# Editing a minibinder against a Fis family transcriptional regulator

The target, a Fis family transcriptional regulator from Alphaproteobacteria: MADNKHKGSSLDSFLEGEGLLVEFQGKAIKEVIAYQLGEAMKERGLSKRKLAELMHTSRTQVDRVLDPNDGNVTLETLQRAAAIVGRKVQLELV

The starting binder, 63 residues long: SLAEELRRLAFRGVRGTLVPADTEPENPGVSDVDDFEHLTVDEAVARRLEIGRRLARELAAAQ

Backbone model:
């Protein structure tokens, strides 16, 4: 790994200001939502297979919904999963 | 207050959580971007930051 990023200091600042913010916030949001979905499923005794059935989707898609490190799930899909457990996704621009 | 904090932090990014389905929004700081649903989480954050940068450039150019 090349650790001489300082020669591109304006690029480093851009990456830290834009790229890290996007990555950090997206990851934090998905981690929170995935954790909360998992806990709500436990409370209701809902398996991943049953969630996939209720969402009319594959087990693979449910695994992606519940994966805290996978941010390639649309907000619409998260809303569908949340609705099944009596919740909704709330996003705020801050 | 929450409203003051949101004003001070406006356009920093996106925050999200699950809430009970009948929860009403607590503050007017929630964006009116109603078409987030088709975006992924990562795309929504990236789009918000891009829009903010473009607006800043347009305001600077108008000076």
């Amino acid at each position: 790994m090349a650790d001489n990023k300082h020669k591109g200091s304006s690029l480093d600042s851009f990456l830290e200001g834009e790229g890290l913010l996007v990555e950090f916030q997206g990851k934090a949001i998905k981690e929170v939502i995935a954790y909360q979905l998992g806990e709500a499923m436990k409370e209701r005794g809902l398996s991943k297979r049953k969630l996939a059935e209720l969402m009319h989707t594959s087990r693979t898609q449910v695994d992606r919904v519940l994966d805290p490190n996978d941010g390639n799930v649309t907000l619409e899909t998260l809303q569908r999963a949340a609705a099944i457990v009596g919740r909704k996704v709330q996003l705020e621009l801050v | 207050s929450l409203a003051e904090e949101l004003r001070r932090l406006a356009f920093r990014g996106v925050r999200g959580t699950l809430v009970p389905a009948d929860t009403e929004p607590e503050n007017p700081g929630v964006s009116d971007v109603d078409d987030f649903e088709h975006l992924t989480v990562d795309e929504a954050v990236a789009r918000r930051l891009e829009i903010g940068r473009r607006l800043a450039r347009e305001l600077a150019a108008a000076q």

The site combines the target's terminal strand, from Arg87 to Leu93, with neighboring helices. The binder pairs its own strand with the target's, lays its second helix across target Val22 to Ile29, and runs a loop past target Leu75 and Glu76. All structures and binding changes here are computed, not measured.

Each mutant is built on and compared with the baseline, the best design so far.

## V30A + D42P

The predicted verdict on V30A + D42P is essentially unchanged binding, so the baseline stays. Shortening binder loop residue Val30 removes its packing against target Glu92. In the second helix, Pro42 only grazes target Gly71, where aspartate packed. Neither contact appears decisive.

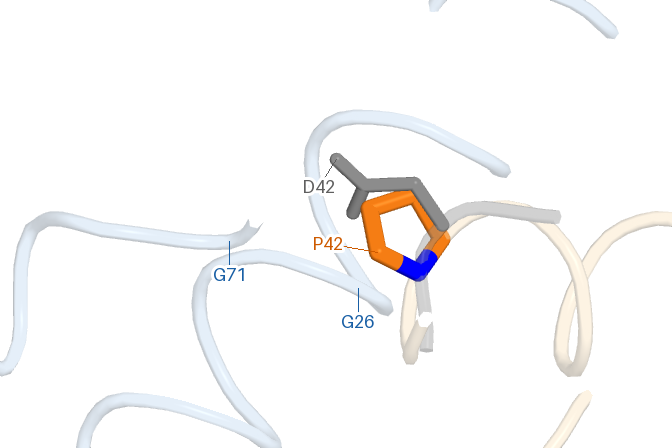
D42P near target Gly26 and Gly71, with the old side chain gray, the new one orange and target residues blue. The close-ups each come from a single predicted structure, whose polar contacts are dashed; only those that persist from model to model count as bonds in the text.

## T17M + E37L

According to the prediction, T17M + E37L binds far better and becomes the baseline. Binder Met17 keeps its strand pairing with target Gln90 but gives up threonine's hydrogen bond to Gln36. In the binder's loop, Leu37 retains target Glu76 and adds packing on Leu75. Replacing an acid beside Glu76 with a hydrophobic group plausibly helps, although neither edit is tested alone.

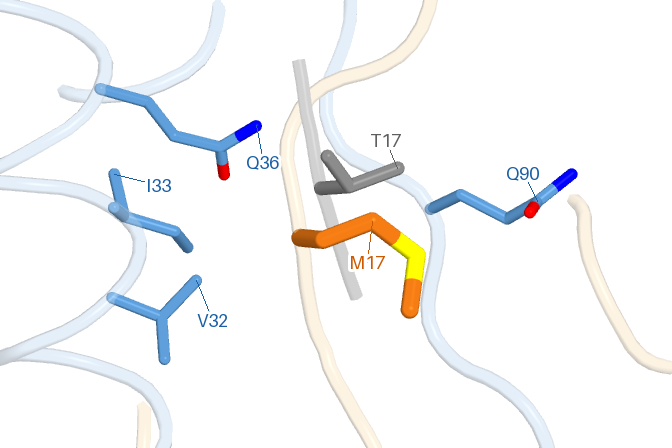
T17M among target Val32, Ile33, Gln36 and Gln90.

## S31T + L49R

S31T + L49R improves predicted binding, and both edits carry forward. Leu49, in the binder's second helix, only brushes the target, whereas arginine forms a salt bridge with target Glu18, hydrogen-bonds to Gln25 and packs on Leu21. A long cationic side chain seems to suit this partly polar patch. Binder loop residue Thr31 also gains a backbone hydrogen bond with target Leu91.

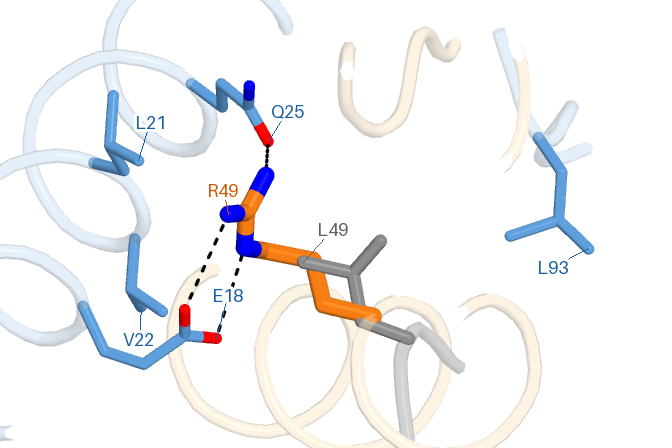
L49R with target Glu18, Leu21 and Gln25.

## R15Y + A21N

With R15Y + A21N, modelled association deteriorates. On the binder strand, Tyr15 packs against target Gln25 and Ile29 but cannot replace arginine's salt bridge to Glu92. In the following loop, Asn21 loses a backbone hydrogen bond to target Lys88. The new packing apparently fails to repay these polar losses.

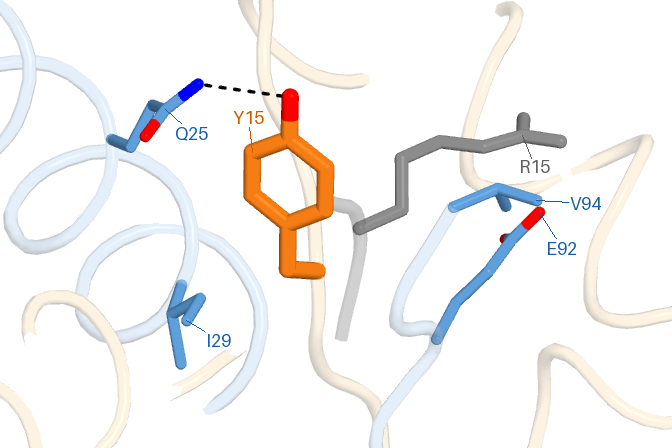
R15Y with target Gln25, Ile29, Glu92 and Val94.

## G13S + V45I

The computed verdict on G13S + V45I is greatly reduced binding. Gly13, just before the binder strand, pairs backbone to backbone with target Val94; serine substitutes a different hydrogen bond. Binder helix residue 45 shifts from target Val22 and Gln25 to Gly26. Either larger side chain may disturb a close fit.

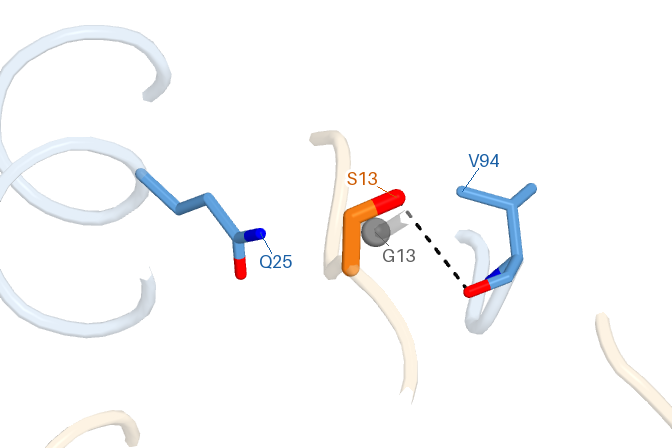
G13S beside target Gln25 and Val94.

## V19D + T23M

V19D + T23M is predicted to bind far worse. In the baseline, binder Val19 pairs with target Lys88 and packs on Lys88 and Gln90, while loop residue Thr23 hydrogen-bonds to both through its backbone. The mutant cannot be placed reliably, so its contacts are unknown. Aspartate's low strand propensity is one possible cause.

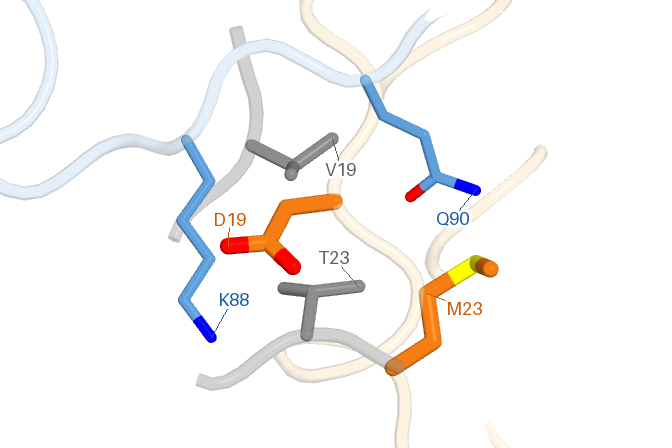
V19D + T23M with target Lys88 and Gln90.

## R15Q + A21P

R15Q + A21P weakens predicted binding. Binder Gln15 preserves backbone pairing with target Glu92 but, being neutral, loses the salt bridge. Binder Pro21, which has no amide hydrogen, loses alanine's backbone bond to target Gly86, along with packing on Arg87.

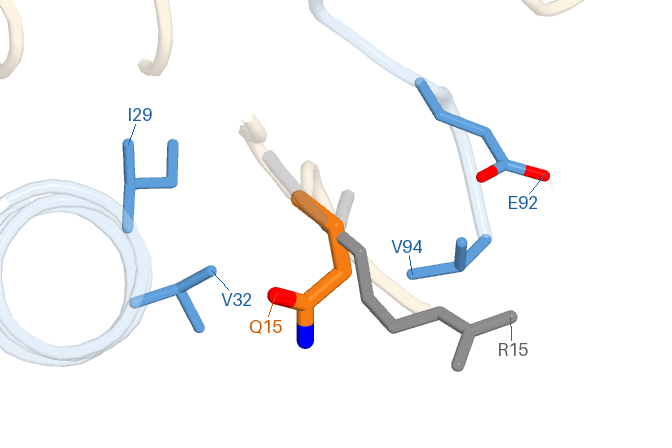
R15Q with target Ile29, Val32, Glu92 and Val94.

## V14R + F36M

With V14R + F36M, computed association deteriorates sharply. Binder strand residue Val14 packs on target Ile29 and bonds through its backbone to Gln25. Arginine does neither, and neighboring Gly13 loses its bond to target Val94, suggesting that the bulky, charged group unseats this segment. New packing between binder loop residue Met36 and target Leu75 does not compensate.

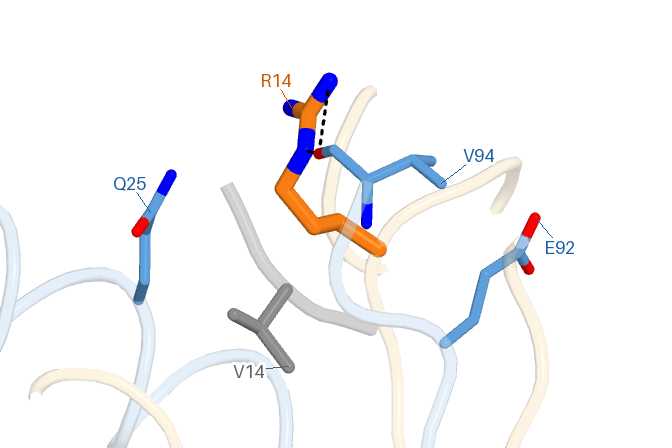
V14R near target Gln25, Glu92 and Val94, with the old binder superimposed on the new pose.

## G29F + D42P

The predicted verdict on G29F + D42P is improved binding, making this the baseline. Binder loop residue 29 keeps its backbone bond with target Leu93 and now lays an aromatic ring against that leucine. Binder position 42 touches the target only lightly, before and after. The hydrophobic packing is the likelier explanation, though proline may contribute.

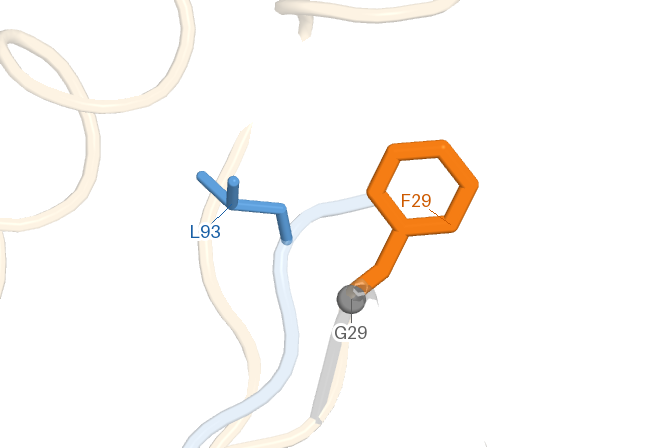
G29F beside target Leu93.

## V41A + R48K

According to the prediction, V41A + R48K binds worse than the baseline. In the binder's second helix, Val41 packs on target Gly26 and Ile29, and Arg48 on target Leu91 and Leu93. Neither replacement holds a stable contact, perhaps because both offer less packing surface.

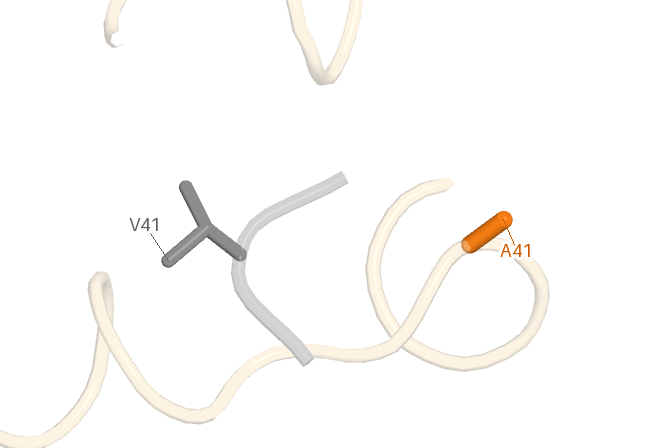
V41A, with the old binder superimposed on the new pose and no target residue near enough to draw.

## R15L + R48E

R15L + R48E weakens modelled binding. Binder Leu15 still packs on target Val94 but loses the Glu92 salt bridge. Binder Glu48 keeps target Leu91 and loses Leu93. Both edits remove positive charge near the acidic end of the target strand, which is probably unfavorable.

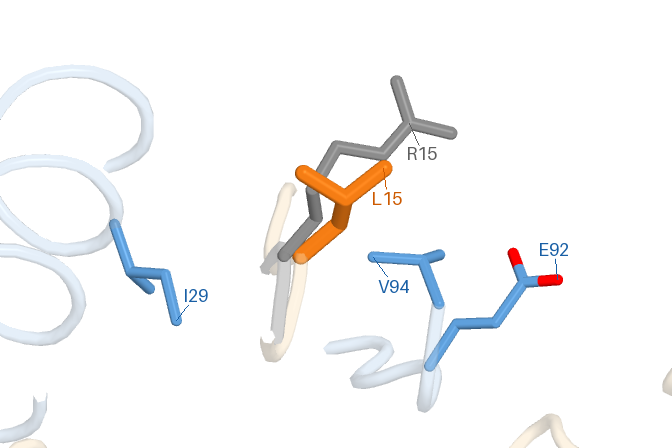
R15L with target Ile29, Glu92 and Val94.

## G13N + F29L

With G13N + F29L, predicted association falls steeply. Both binder loop residues keep their backbone bonds, with Asn13 packing on target Val94 and Leu29 on target Leu93, so their own contacts do not explain the drop. Elsewhere, binder Arg12 loses backbone pairing with target Val94, and binder Arg48 leaves target Leu93.

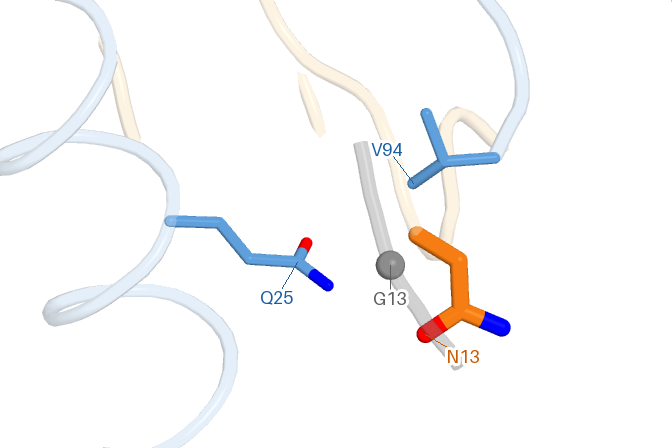
G13N beside target Gln25 and Val94.

## M17V + F29I

The computed verdict on M17V + F29I is much weaker binding. Binder Val17 keeps its backbone bond with target Gln90 but lacks methionine's packing there. Binder Ile29 loses both the bond and the packing with target Leu93. These beta-branched side chains may lack the necessary reach or shape.

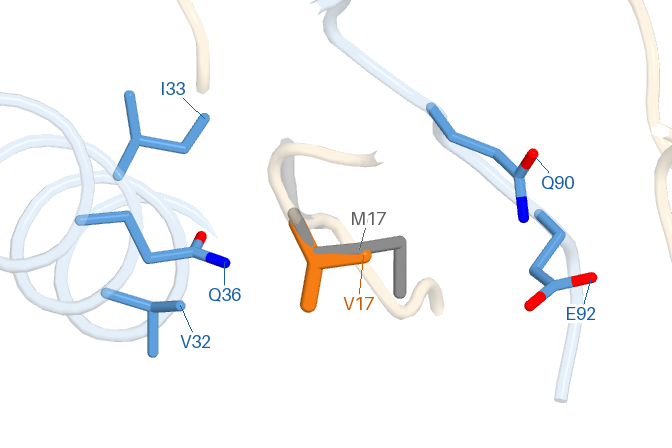
M17V among target Val32, Ile33, Gln36 and Gln90.

## L9A + T31S

L9A + T31S is predicted to bind better and becomes the baseline. In the binder's first helix, Leu9 merely skims target Val94, whereas alanine packs on Leu93 and Val94. Binder Ala10 also reaches Leu93, suggesting that the helix settles closer. Restoring binder Ser31 sheds packing on target Leu91 but keeps the backbone bond, which therefore does not require threonine.

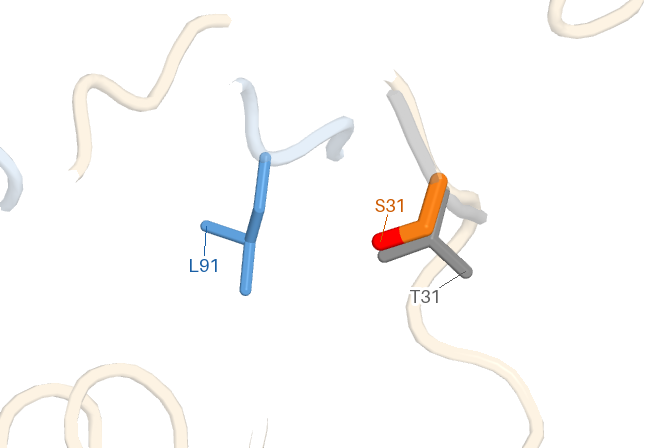
T31S beside target Leu91.

## G13A + R48K

G13A + R48K weakens predicted binding. Binder Ala13 retains its bond to target Val94, and binder Lys48 still packs on target Leu91 and Leu93, adding Glu92. The losses lie at binder Ala9, Ala10 and Arg12, so the edits may displace the first helix from the target's terminus.

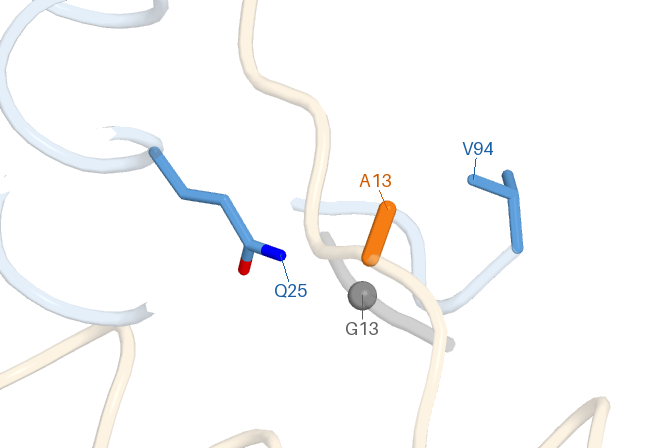
G13A beside target Gln25 and Val94.

## R15L + P42Y

With R15L + P42Y, modelled association deteriorates. Binder Tyr42 extends proline's contact with target Gly26 to Glu23, Lys27, Gly71 and Asn72. However, binder Leu15 forfeits the salt bridge to target Glu92, and binder Ala9 and Ala10 lose their packing. A broader local footprint need not improve the whole interface.

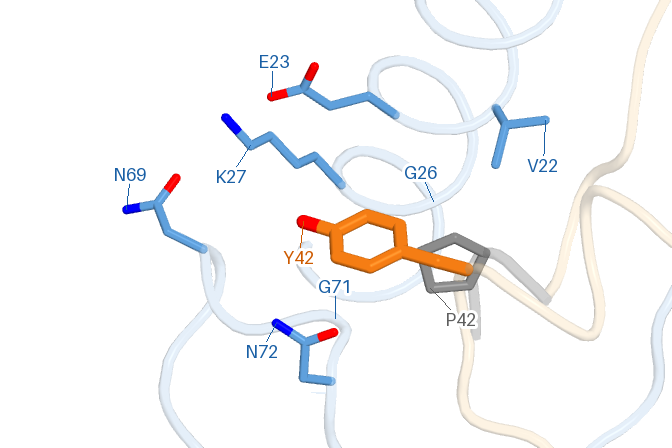
P42Y among target Glu23, Gly26, Lys27, Gly71 and Asn72.

## V33I + R48W

The predicted verdict on V33I + R48W is reduced binding. Binder loop residue Ile33 keeps valine's hydrophobic contacts and adds target Gln79. Binder Trp48 holds target Leu93 but loses Leu91, perhaps because a rigid ring spans the two leucines less well than flexible arginine.

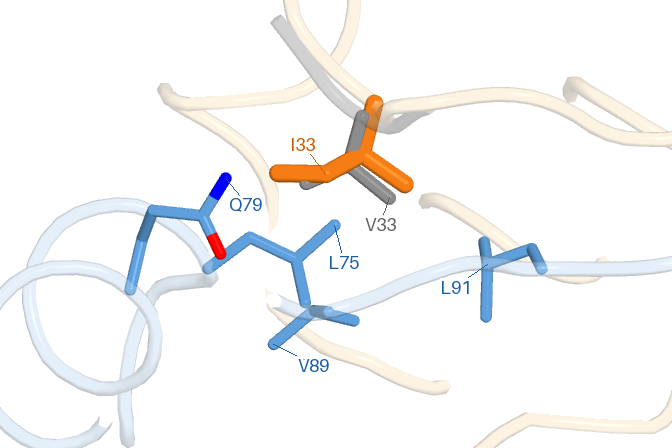
V33I with target Leu75, Gln79, Val89 and Leu91.

## L39H + T40D

According to the prediction, L39H + T40D binds far worse. Binder Leu39's backbone bond with target Leu75 disappears, as do binder Thr40's faint contacts. Binder Leu2 now packs on Leu75 while Ala9 and Ala10 lose their packing, suggesting that the more polar loop rearranges the complex.

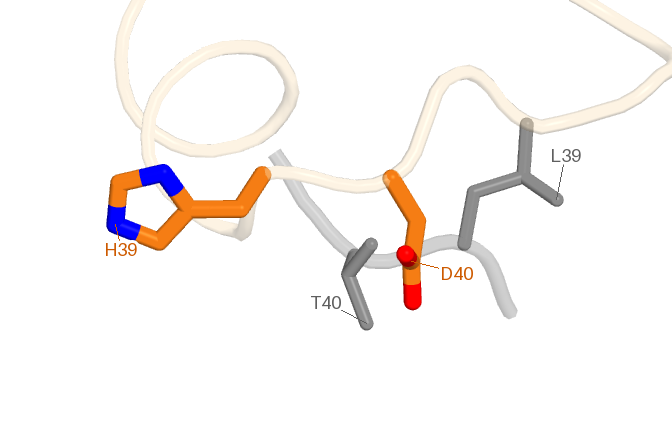
L39H + T40D, with the old binder superimposed on the new pose and no target residue near enough to draw.

## The resulting design

The overall best design carries L9A + T17M + G29F + E37L + D42P + L49R. It has a confidently modelled interface and is predicted to bind far better than the start.

Its sequence: SLAEELRRAAFRGVRGMLVPADTEPENPFVSDVDDFLHLTVPEAVARRREIGRRLARELAAAQ

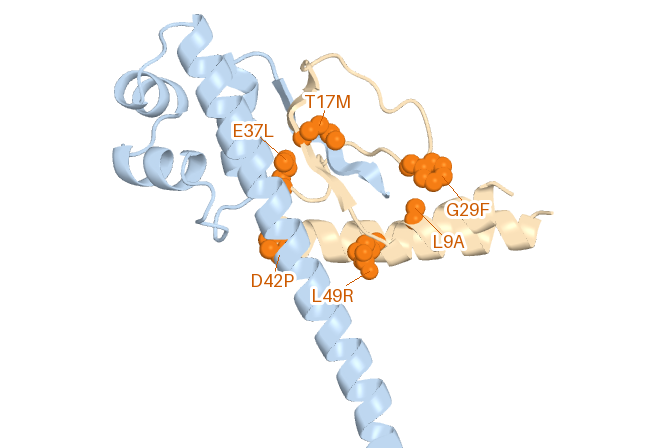
The final complex, with the target pale blue, the binder pale orange and the changed side chains as orange spheres.

## What this target wants

The predictions favor backbone pairing along the target's terminal strand, supplied by binder residues 13 to 21, 29 and 31, with residues 37 and 39 securing target Glu76 and Leu75. Hydrophobic binder side chains support this framework: Met17, Leu18 and Val19 on the strand, Phe29, Val33 and Leu37 in the loop, and Val41 in the second helix. Arginine is preferred at binder positions 15 and 49, opposite target Glu92 and Glu18, and at 48, across target Leu91 and Leu93. Small residues, binder Ala9 and Gly13, suit the approach to target Val94.

The predictions disfavor enlarging binder Gly13, replacing Arg15 or Arg48, and introducing charged or polar groups at Val14, Val19 or Leu39. Because every mutant carries two edits, these preferences at individual positions remain inferences.